A binder for this site has two kinds of chemistry to satisfy. The target, an anti-sigma factor antagonist from Fusobacteriia, presents a mostly helical surface where greasy leucine, valine and phenylalanine side chains lie beside positively charged lysines and an arginine. Greasy groups gain from being buried, while charged groups need water or a polar partner.

Target sequence: MKVSYSEDKKKKVTIVKIDGEVDVYTSISLKKELNKLLEDNKNRLLINLEKVSYMDSSGLGVLVAMLKKSRKEKGNLKITNLTESIRKIFELTRLNKFFEIFNTEAEGLKSFD

Starting nanobody: EVQLQASGGGLVQAGGSLRLSCAASGRTDDINYAAWFRQAPGKEREFVTAIDFVVDSTSYTDSVKGRFTISRDNAKNTVYLEMNSLKPEDTAVYYCATTDEWSADRYSSENFYAYWGQGTQVTVSS

A model of the two together, with the target as the first chain:
């Protein structure tokens, strides 16, 4: 699993692109990276899942925890580019009602004021 | 650092009803699940029901479906278990538990829960 970053400086949004599978092992690494962003006051996060074909409860749990932590720090966490398999997981778990989800990074970026 | 106090148990005739309460104090804003477990004399503690605070869904073990209802009152930081049509087989110590973790499939496992109440006795006579 690889994580890459870019920034939209105008909107102060950090775009996080995840590449690979998110499971019980890799989710530990993902949580550590996202926490580091929050510690650096980067609390406006756009998570691009375009290259994620597998995510289990551990990965979903990391995203839930990070959204809750981002909101406590007066930020937000939004999701973009779900693959069909991941979209079905969000629907089955009803997390599609908990997260703001967009088809593209551009749409996600526009949602941040 | 969540403290849980379970209450509302008692002695009731078969067919009767009880409402259990689980009051939470401390860092309650991080709670993602609350659950009830029960332990009958000489048996292992078993899952009864859980409520998922993230997606507002509930789950029940088969033997209590249609008879028990879990609910919460966020203003009071309290979770309830409404028990109807009680049977002698429901006799147990009932424990409430919470966790700040989220999982779609681990909510029925004891080791998913970090915080536990002391329990309240429910006795159902025939």
């Amino acid at each position: 699993m690889k994580v890459s970053y870019s920034e939209d400086k105008k909107k102060k949004v950090t775009i996080v692109k995840i590449d690979g599978e998110v499971d019980v092992y890799t989710s530990i690494s993902l949580k550590k990276e996202l926490n580091k962003l929050l510690e650096d006051n980067k609390n406006r996060l756009l998570i691009n899942l375009e290259k994620v074909s597998y995510m289990d409860s551990s990965g979903l749990g990391v995203l839930v925890a990070m959204l809750k932590k981002s909101r406590k720090e007066k930020g937000n966490l939004k999701i973009t580019n779900l693959t069909e398999s991941i979209r079905k997981i969000f629907e089955l778990t009803r997390l599609n009602k908990f997260f703001e989800i967009f088809n593209t990074e551009a749409e996600g970026l526009k949602s941040f004021d | 650092e969540v403290q849980l106090q379970a209450s509302g148990g008692g002695l009731v005739q078969a067919g009767g009803s009880l409402r259990l309460s689980c009051a939470a104090s401390g860092r309650t804003d991080d709670i993602n699940y609350a659950a009830w477990f029960r332990q009958a004399p000489g048996k292992e503690r078993e899952f009864v029901t859980a409520i998922d605070f993230v997606v507002d869904s509930t789950s029940y073990t088969d033997s209590v479906k249609g008879r028990f209802t879990i609910s919460r009152d966020n203003a009071k930081n309290t979770v309830y278990l409404e028990m109807n049509s009680l049977k002698p087989e429901d006799t147990a110590v009932y424990y409430c538990a919470t966790t700040d973790e989220w999982s779609a499939d681990r909510y029925s496992s004891e080791n998913f829960y970090a915080y536990w109440g002391q329990g309240t006795q429910v006795t159902v006579s025939s």

Every structure and binding outcome here is computed, and none has been measured. Residues are numbered sequentially along each chain, not by an antibody scheme. Each candidate mutates the nanobody's binding loops (CDR1, CDR2 and CDR3) in the best design so far, called the reference, and is compared with it.

## Candidate 1: Asp105Leu

Q: What happens when Asp105Leu trades a CDR3 charge for a hydrocarbon?

A: Predicted binding is weaker. The aspartate only grazes the target's Ser57, while leucine rests against it. Closer contact may not repay placing a greasy group beside a polar one. The starting design remains the reference.

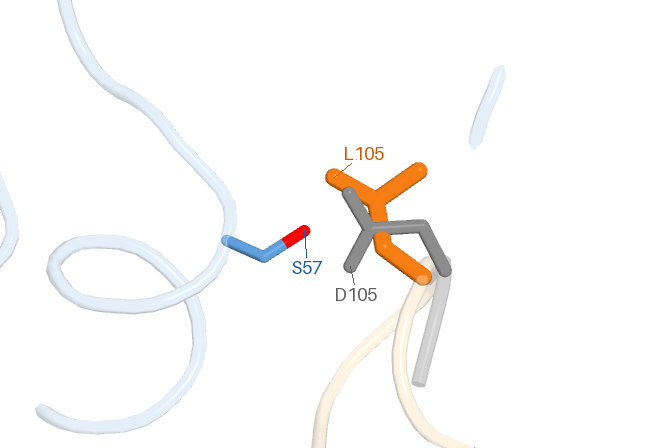
Asp105Leu beside target Ser57, with the old side chain gray, the new one orange and the target blue. Each close-up shows one of several predicted models, with close polar atoms joined by dashes; the text follows the consensus of the predictions, so the two can differ.

## Candidate 2: Asp29Val + Trp102Thr + Ser103Gly

Q: How does Asp29Val + Trp102Thr + Ser103Gly fare across CDR1 and CDR3?

A: It is predicted to bind far more weakly, and cannot be placed reliably on the target. In the reference, Asp29 forms a salt bridge with target Lys72, Ser103 hydrogen-bonds to target Ser57, and Trp102 covers target Leu60, Val64, Thr93 and Leu95. All those binder side chains change together, so none takes sole blame.

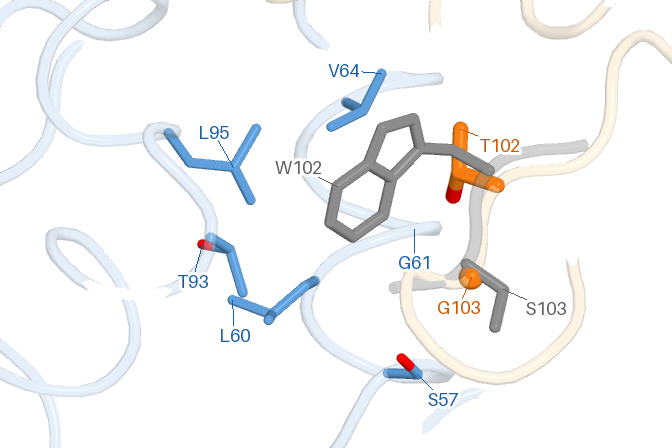
Trp102Thr + Ser103Gly overlaid on the earlier pose, with target Ser57, Leu60, Val64, Thr93 and Leu95.

## Candidate 3: Asp30Lys + Val54Arg

Q: What does Asp30Lys + Val54Arg do by adding positive charge to CDR1 and CDR2?

A: Predicted binding is much weaker, with no dependable bound arrangement. Asp30 pairs with the target's Lys72, which lysine would probably repel. Val54 sits against target Val64 and Phe98, unlikely partners for a charged arginine.

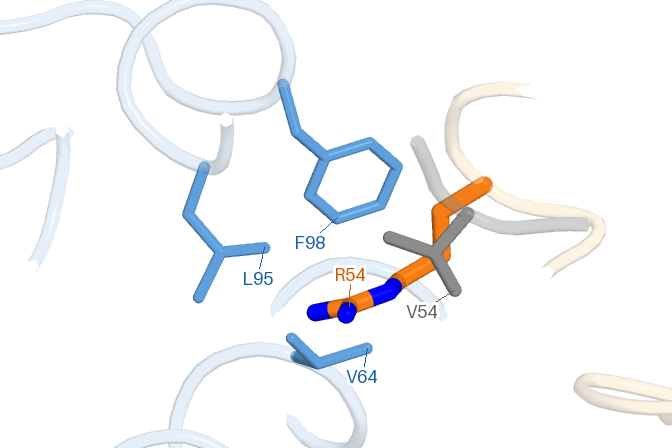
Val54Arg overlaid on the earlier pose, near target Val64, Leu95 and Phe98.

## Candidate 4: Asn32Ser + Val54Ile + Ser57Thr

Q: What comes of Asn32Ser + Val54Ile + Ser57Thr in CDR1 and CDR2?

A: This candidate is predicted to bind more tightly and becomes the reference. Ser32 keeps the hydrogen bond to target Lys68, and Ile54 keeps valine's partners, target Val64 and Phe98. Binder Thr57 leans on target Arg94, which serine hardly reaches, and binder Asp100 gains a backbone hydrogen bond to Lys68. A snugger fit is plausible, but the credit belongs to the set.

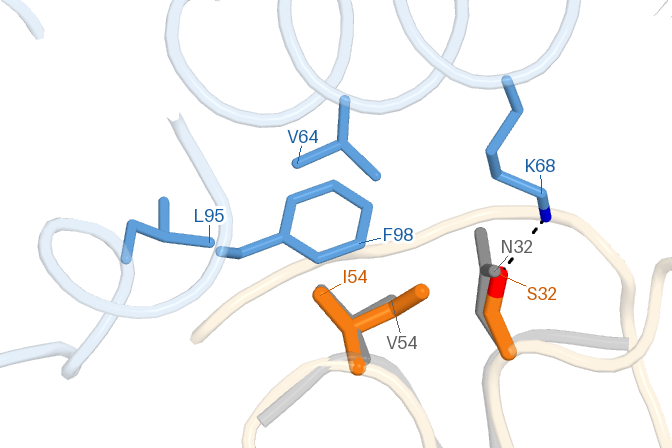
Val54Ile + Asn32Ser with target Val64, Lys68, Leu95 and Phe98.

## Candidate 5: Arg27Leu + Tyr33Leu

Q: How does CDR1 respond to Arg27Leu + Tyr33Leu?

A: Predicted binding is stronger, and both mutations carry forward. Arg27 lies near the target's Lys72, so removing its charge may relieve repulsion, although Tyr33Leu could also contribute. Neither Tyr33 nor either leucine holds a lasting target contact. The gain comes even though Trp102 leaves target Thr93, and Ser103 and Ala104 lose their hydrogen bonds to target Ser57.

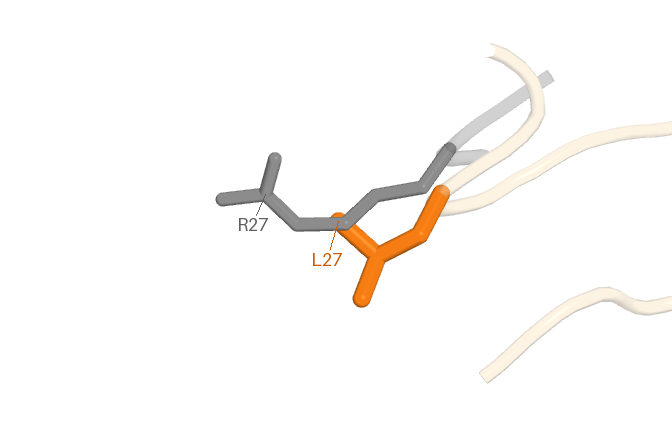
Arg27Leu, with no target residue close enough to draw.

## Candidate 6: Ile54Tyr

Q: What if Ile54Tyr puts an aromatic ring in CDR2?

A: The nanobody is predicted to bind much more weakly. Tyrosine still meets target Val64 and Phe98 and also reaches Lys68. Other contacts appear too, but binder Val55 shifts from target Leu95 to Phe98, and binder Thr57 leaves target Arg94. The ring may be bulky enough to displace its neighbours.

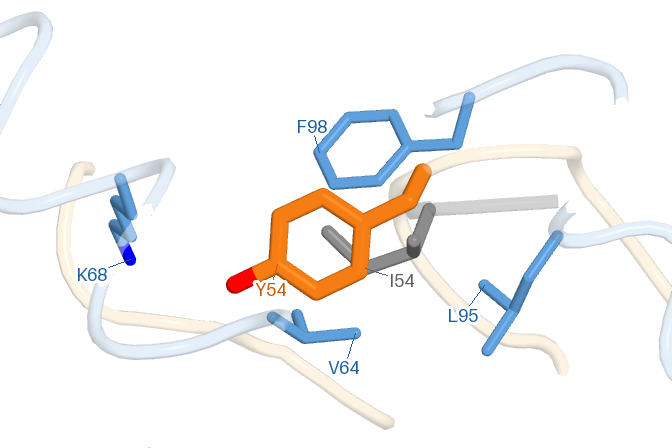
Ile54Tyr among target Val64, Lys68, Leu95 and Phe98.

## Candidate 7: Ser32Thr + Ala104Thr

Q: Where does Ser32Thr + Ala104Thr, in CDR1 and CDR3, lead?

A: To weaker predicted binding. Thr104 meets target Thr93 more fully than alanine does, but Thr32 touches target Lys68 without serine's hydrogen bond. Binder Asp30 and Asp100 also lose their backbone hydrogen bonds to that lysine, which probably outweighs the added packing.

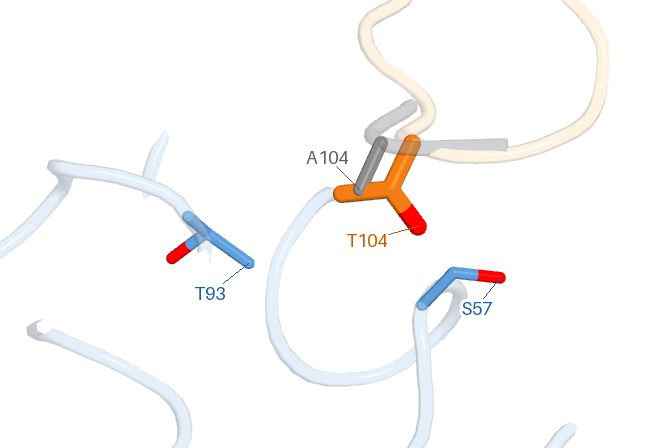
Ala104Thr with target Ser57 and Thr93.

## Candidate 8: Asp30Asn + Ser32Asp + Asp105Glu

Q: What follows when Asp30Asn + Ser32Asp + Asp105Glu rearranges the acids in CDR1 and CDR3?

A: Predicted binding is weaker. Asp32 gains a salt bridge to target Lys68, and Glu105 keeps the hydrogen bond that Asp105 now makes to target Ser57. However, Asn30 only skims target Lys68 and Lys72, which Asp30 grips, and binder Asp100 loses its bond to Lys68. The new charge pair apparently cannot compensate.

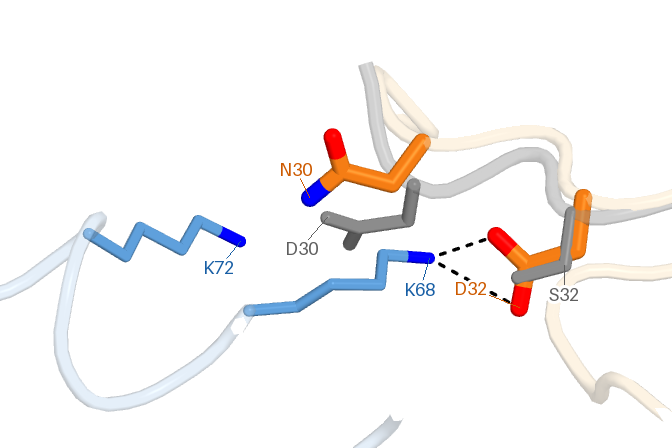
Asp30Asn + Ser32Asp beside target Lys68 and Lys72.

## Candidate 9: Asp105Ser

Q: How does Asp105Ser, a smaller, neutral choice in CDR3, compare?

A: It is predicted to bind more weakly. Aspartate hydrogen-bonds to the target's Ser57, while serine scarcely reaches it. Since leucine also falls short here, the acidic group itself may matter.

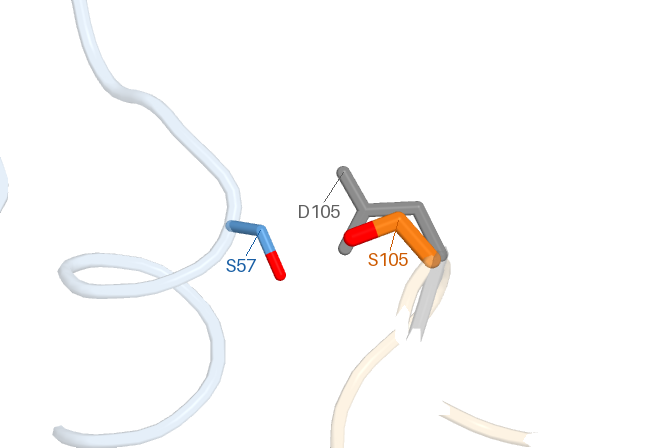
Asp105Ser next to target Ser57.

## Candidate 10: Ala104Pro

Q: What is the effect of Ala104Pro in CDR3?

A: Predicted binding is stronger, making this the new reference. Alanine just brushes target Thr93, whereas proline settles against both Thr93 and target Ser57. Its ring also restricts the backbone, which may steady the loop in its bound shape.

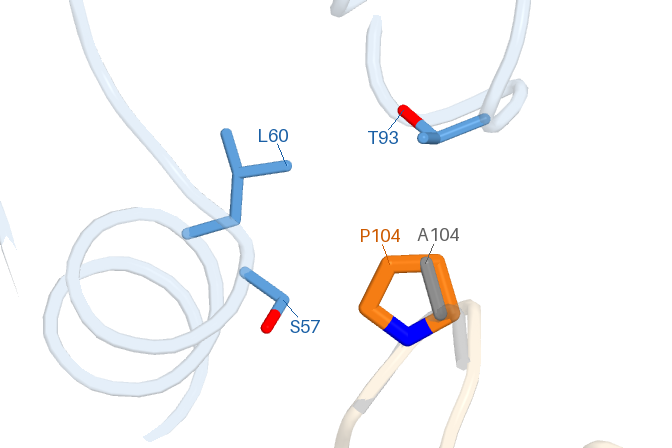
Ala104Pro with target Ser57, Leu60 and Thr93.

## Candidate 11: Asp30Thr + Trp102Ile

Q: How do CDR1 and CDR3 take Asp30Thr + Trp102Ile?

A: The result is predicted to bind far more weakly, and no convincing complex emerges. Threonine cannot reproduce Asp30's salt bridge to target Lys72, and isoleucine is probably too small to span target Leu60, Val64 and Leu95 as tryptophan does. Either loss could dominate.

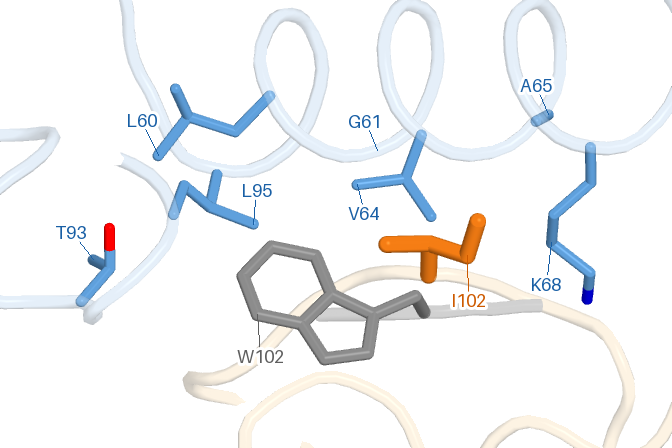
Trp102Ile overlaid on the earlier pose, with target residues including Leu60, Val64 and Leu95.

## Candidate 12: Ile31Gln

Q: What does the polar swap Ile31Gln do in CDR1?

A: Predicted binding is essentially unchanged, so the reference keeps isoleucine. Both side chains make only glancing contact with target Lys68. The salt bridge to target Lys72 passes from binder Asp30 to Asp29, and binder Thr28 gains a backbone hydrogen bond to Lys72, apparently an even trade.

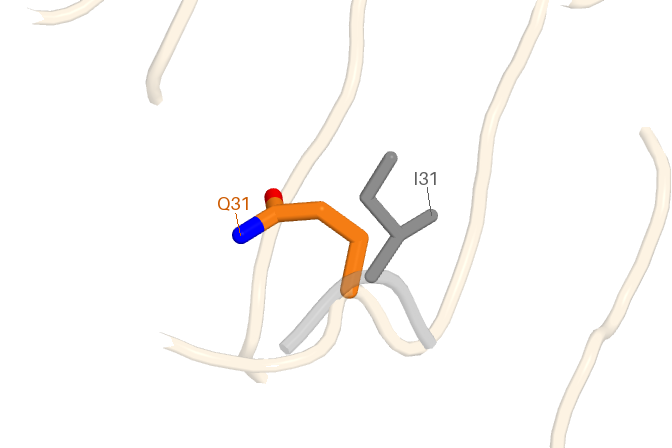
Ile31Gln, with no target residue near enough to show.

## Candidate 13: Ile54Thr + Pro104Leu

Q: What about Ile54Thr + Pro104Leu in CDR2 and CDR3?

A: Predicted binding is far weaker. Thr54 keeps target Phe98 and hydrogen-bonds to Lys68, but gives up Val64. Leu104 keeps target Thr93 but loses target Ser57. Binder Asp30 and Asp100 also lose their backbone bonds to Lys68, and new contacts with target Arg94 and Gly61 seem insufficient to offset this.

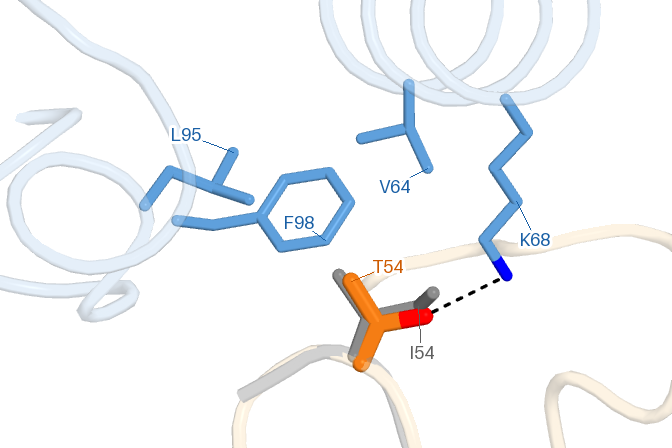
Ile54Thr with target Val64, Lys68, Leu95 and Phe98.

## Candidate 14: Ile54Met

Q: How does Ile54Met, a longer hydrophobic side chain in CDR2, perform?

A: The methionine version is predicted to bind more weakly. It retains target Val64 and Phe98 and adds Lys68, so the contacts do not explain the drop. Its flexible chain may cost more to hold still.

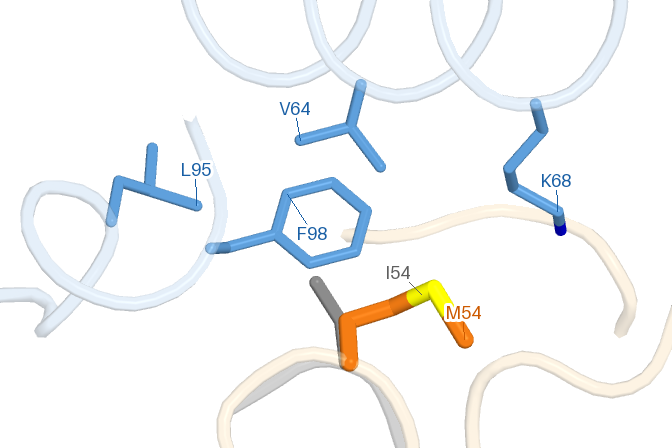
Ile54Met near target Val64, Lys68, Leu95 and Phe98.

## Candidate 15: Ser32Pro

Q: What happens when Ser32Pro brings proline into CDR1?

A: Predicted binding is weaker. Proline lacks serine's hydroxyl and loses the hydrogen bond to target Lys68, as does binder Asp100. The salt bridge to target Lys72 moves from Asp30 to Asp29, but Ile31Gln tolerates that shift, making the Lys68 losses the likelier cause.

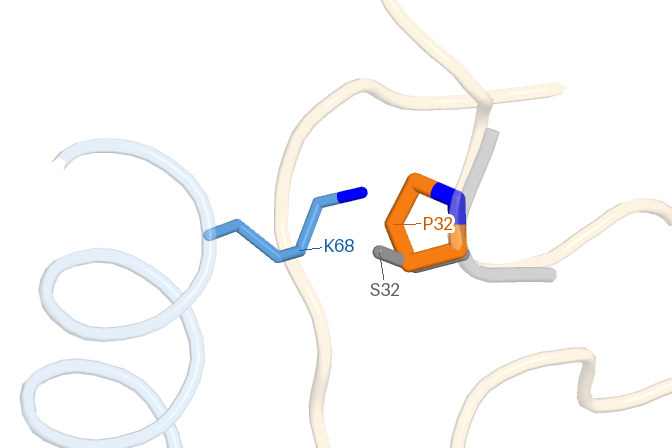
Ser32Pro beside target Lys68.

## Candidate 16: Asp30Asn + Ser32Gly

Q: How does Asp30Asn + Ser32Gly play out in CDR1?

A: This pair is predicted to bind much more weakly. Asn30 keeps the backbone bond to target Lys68, but its link to Lys72 drops from a salt bridge to a hydrogen bond. Gly32 loses hold of Lys68, though binder Ile54 now touches it. Loosening the polar grip on both lysines, perhaps with a floppier loop, may explain the fall.

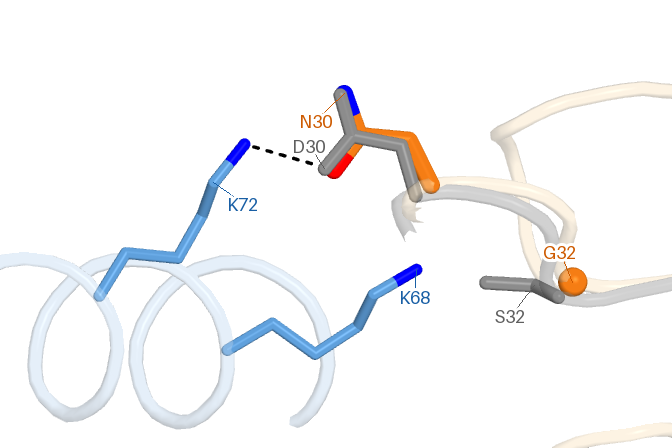
Asp30Asn + Ser32Gly with target Lys68 and Lys72.

## The resulting design

Candidate 10 is the overall best, with far stronger predicted binding than the start and a confidently modelled interface. It carries Arg27Leu + Asn32Ser + Tyr33Leu + Val54Ile + Ser57Thr + Ala104Pro.

Final sequence: EVQLQASGGGLVQAGGSLRLSCAASGLTDDISLAAWFRQAPGKEREFVTAIDFIVDTTSYTDSVKGRFTISRDNAKNTVYLEMNSLKPEDTAVYYCATTDEWSPDRYSSENFYAYWGQGTQVTVSS

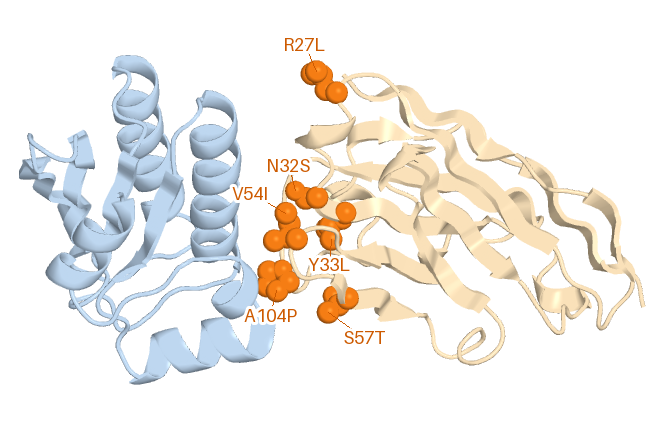
The final complex, with the target pale blue, the binder pale orange and side chains that differ from the start as orange spheres.

## What this target wants

The predictions favor well-fitted hydrophobic cover: binder Trp102 across target Leu60, Val64 and Leu95, and compact, branched Ile54 against target Val64 and Phe98. Tryptophan's importance is inferred, since it is only replaced alongside other mutations. Nearby, binder Val55 and Thr57 rest on target Arg94, and rigid Pro104 fits against target Ser57 and Thr93.

For the lysines, they favor precisely placed polar partners. Binder Asp30 supplies an acid for target Lys72, while the small Ser32 and backbone bonds from Asp30 and Asp100 hold target Lys68. Aspartate is also preferred at binder position 105, near target Ser57.

The predictions argue against positive charge near the lysines, bulky, flexible or polar replacements at binder position 54, shrinking Trp102, and trading hydrogen bonds to Lys68 for extra contact.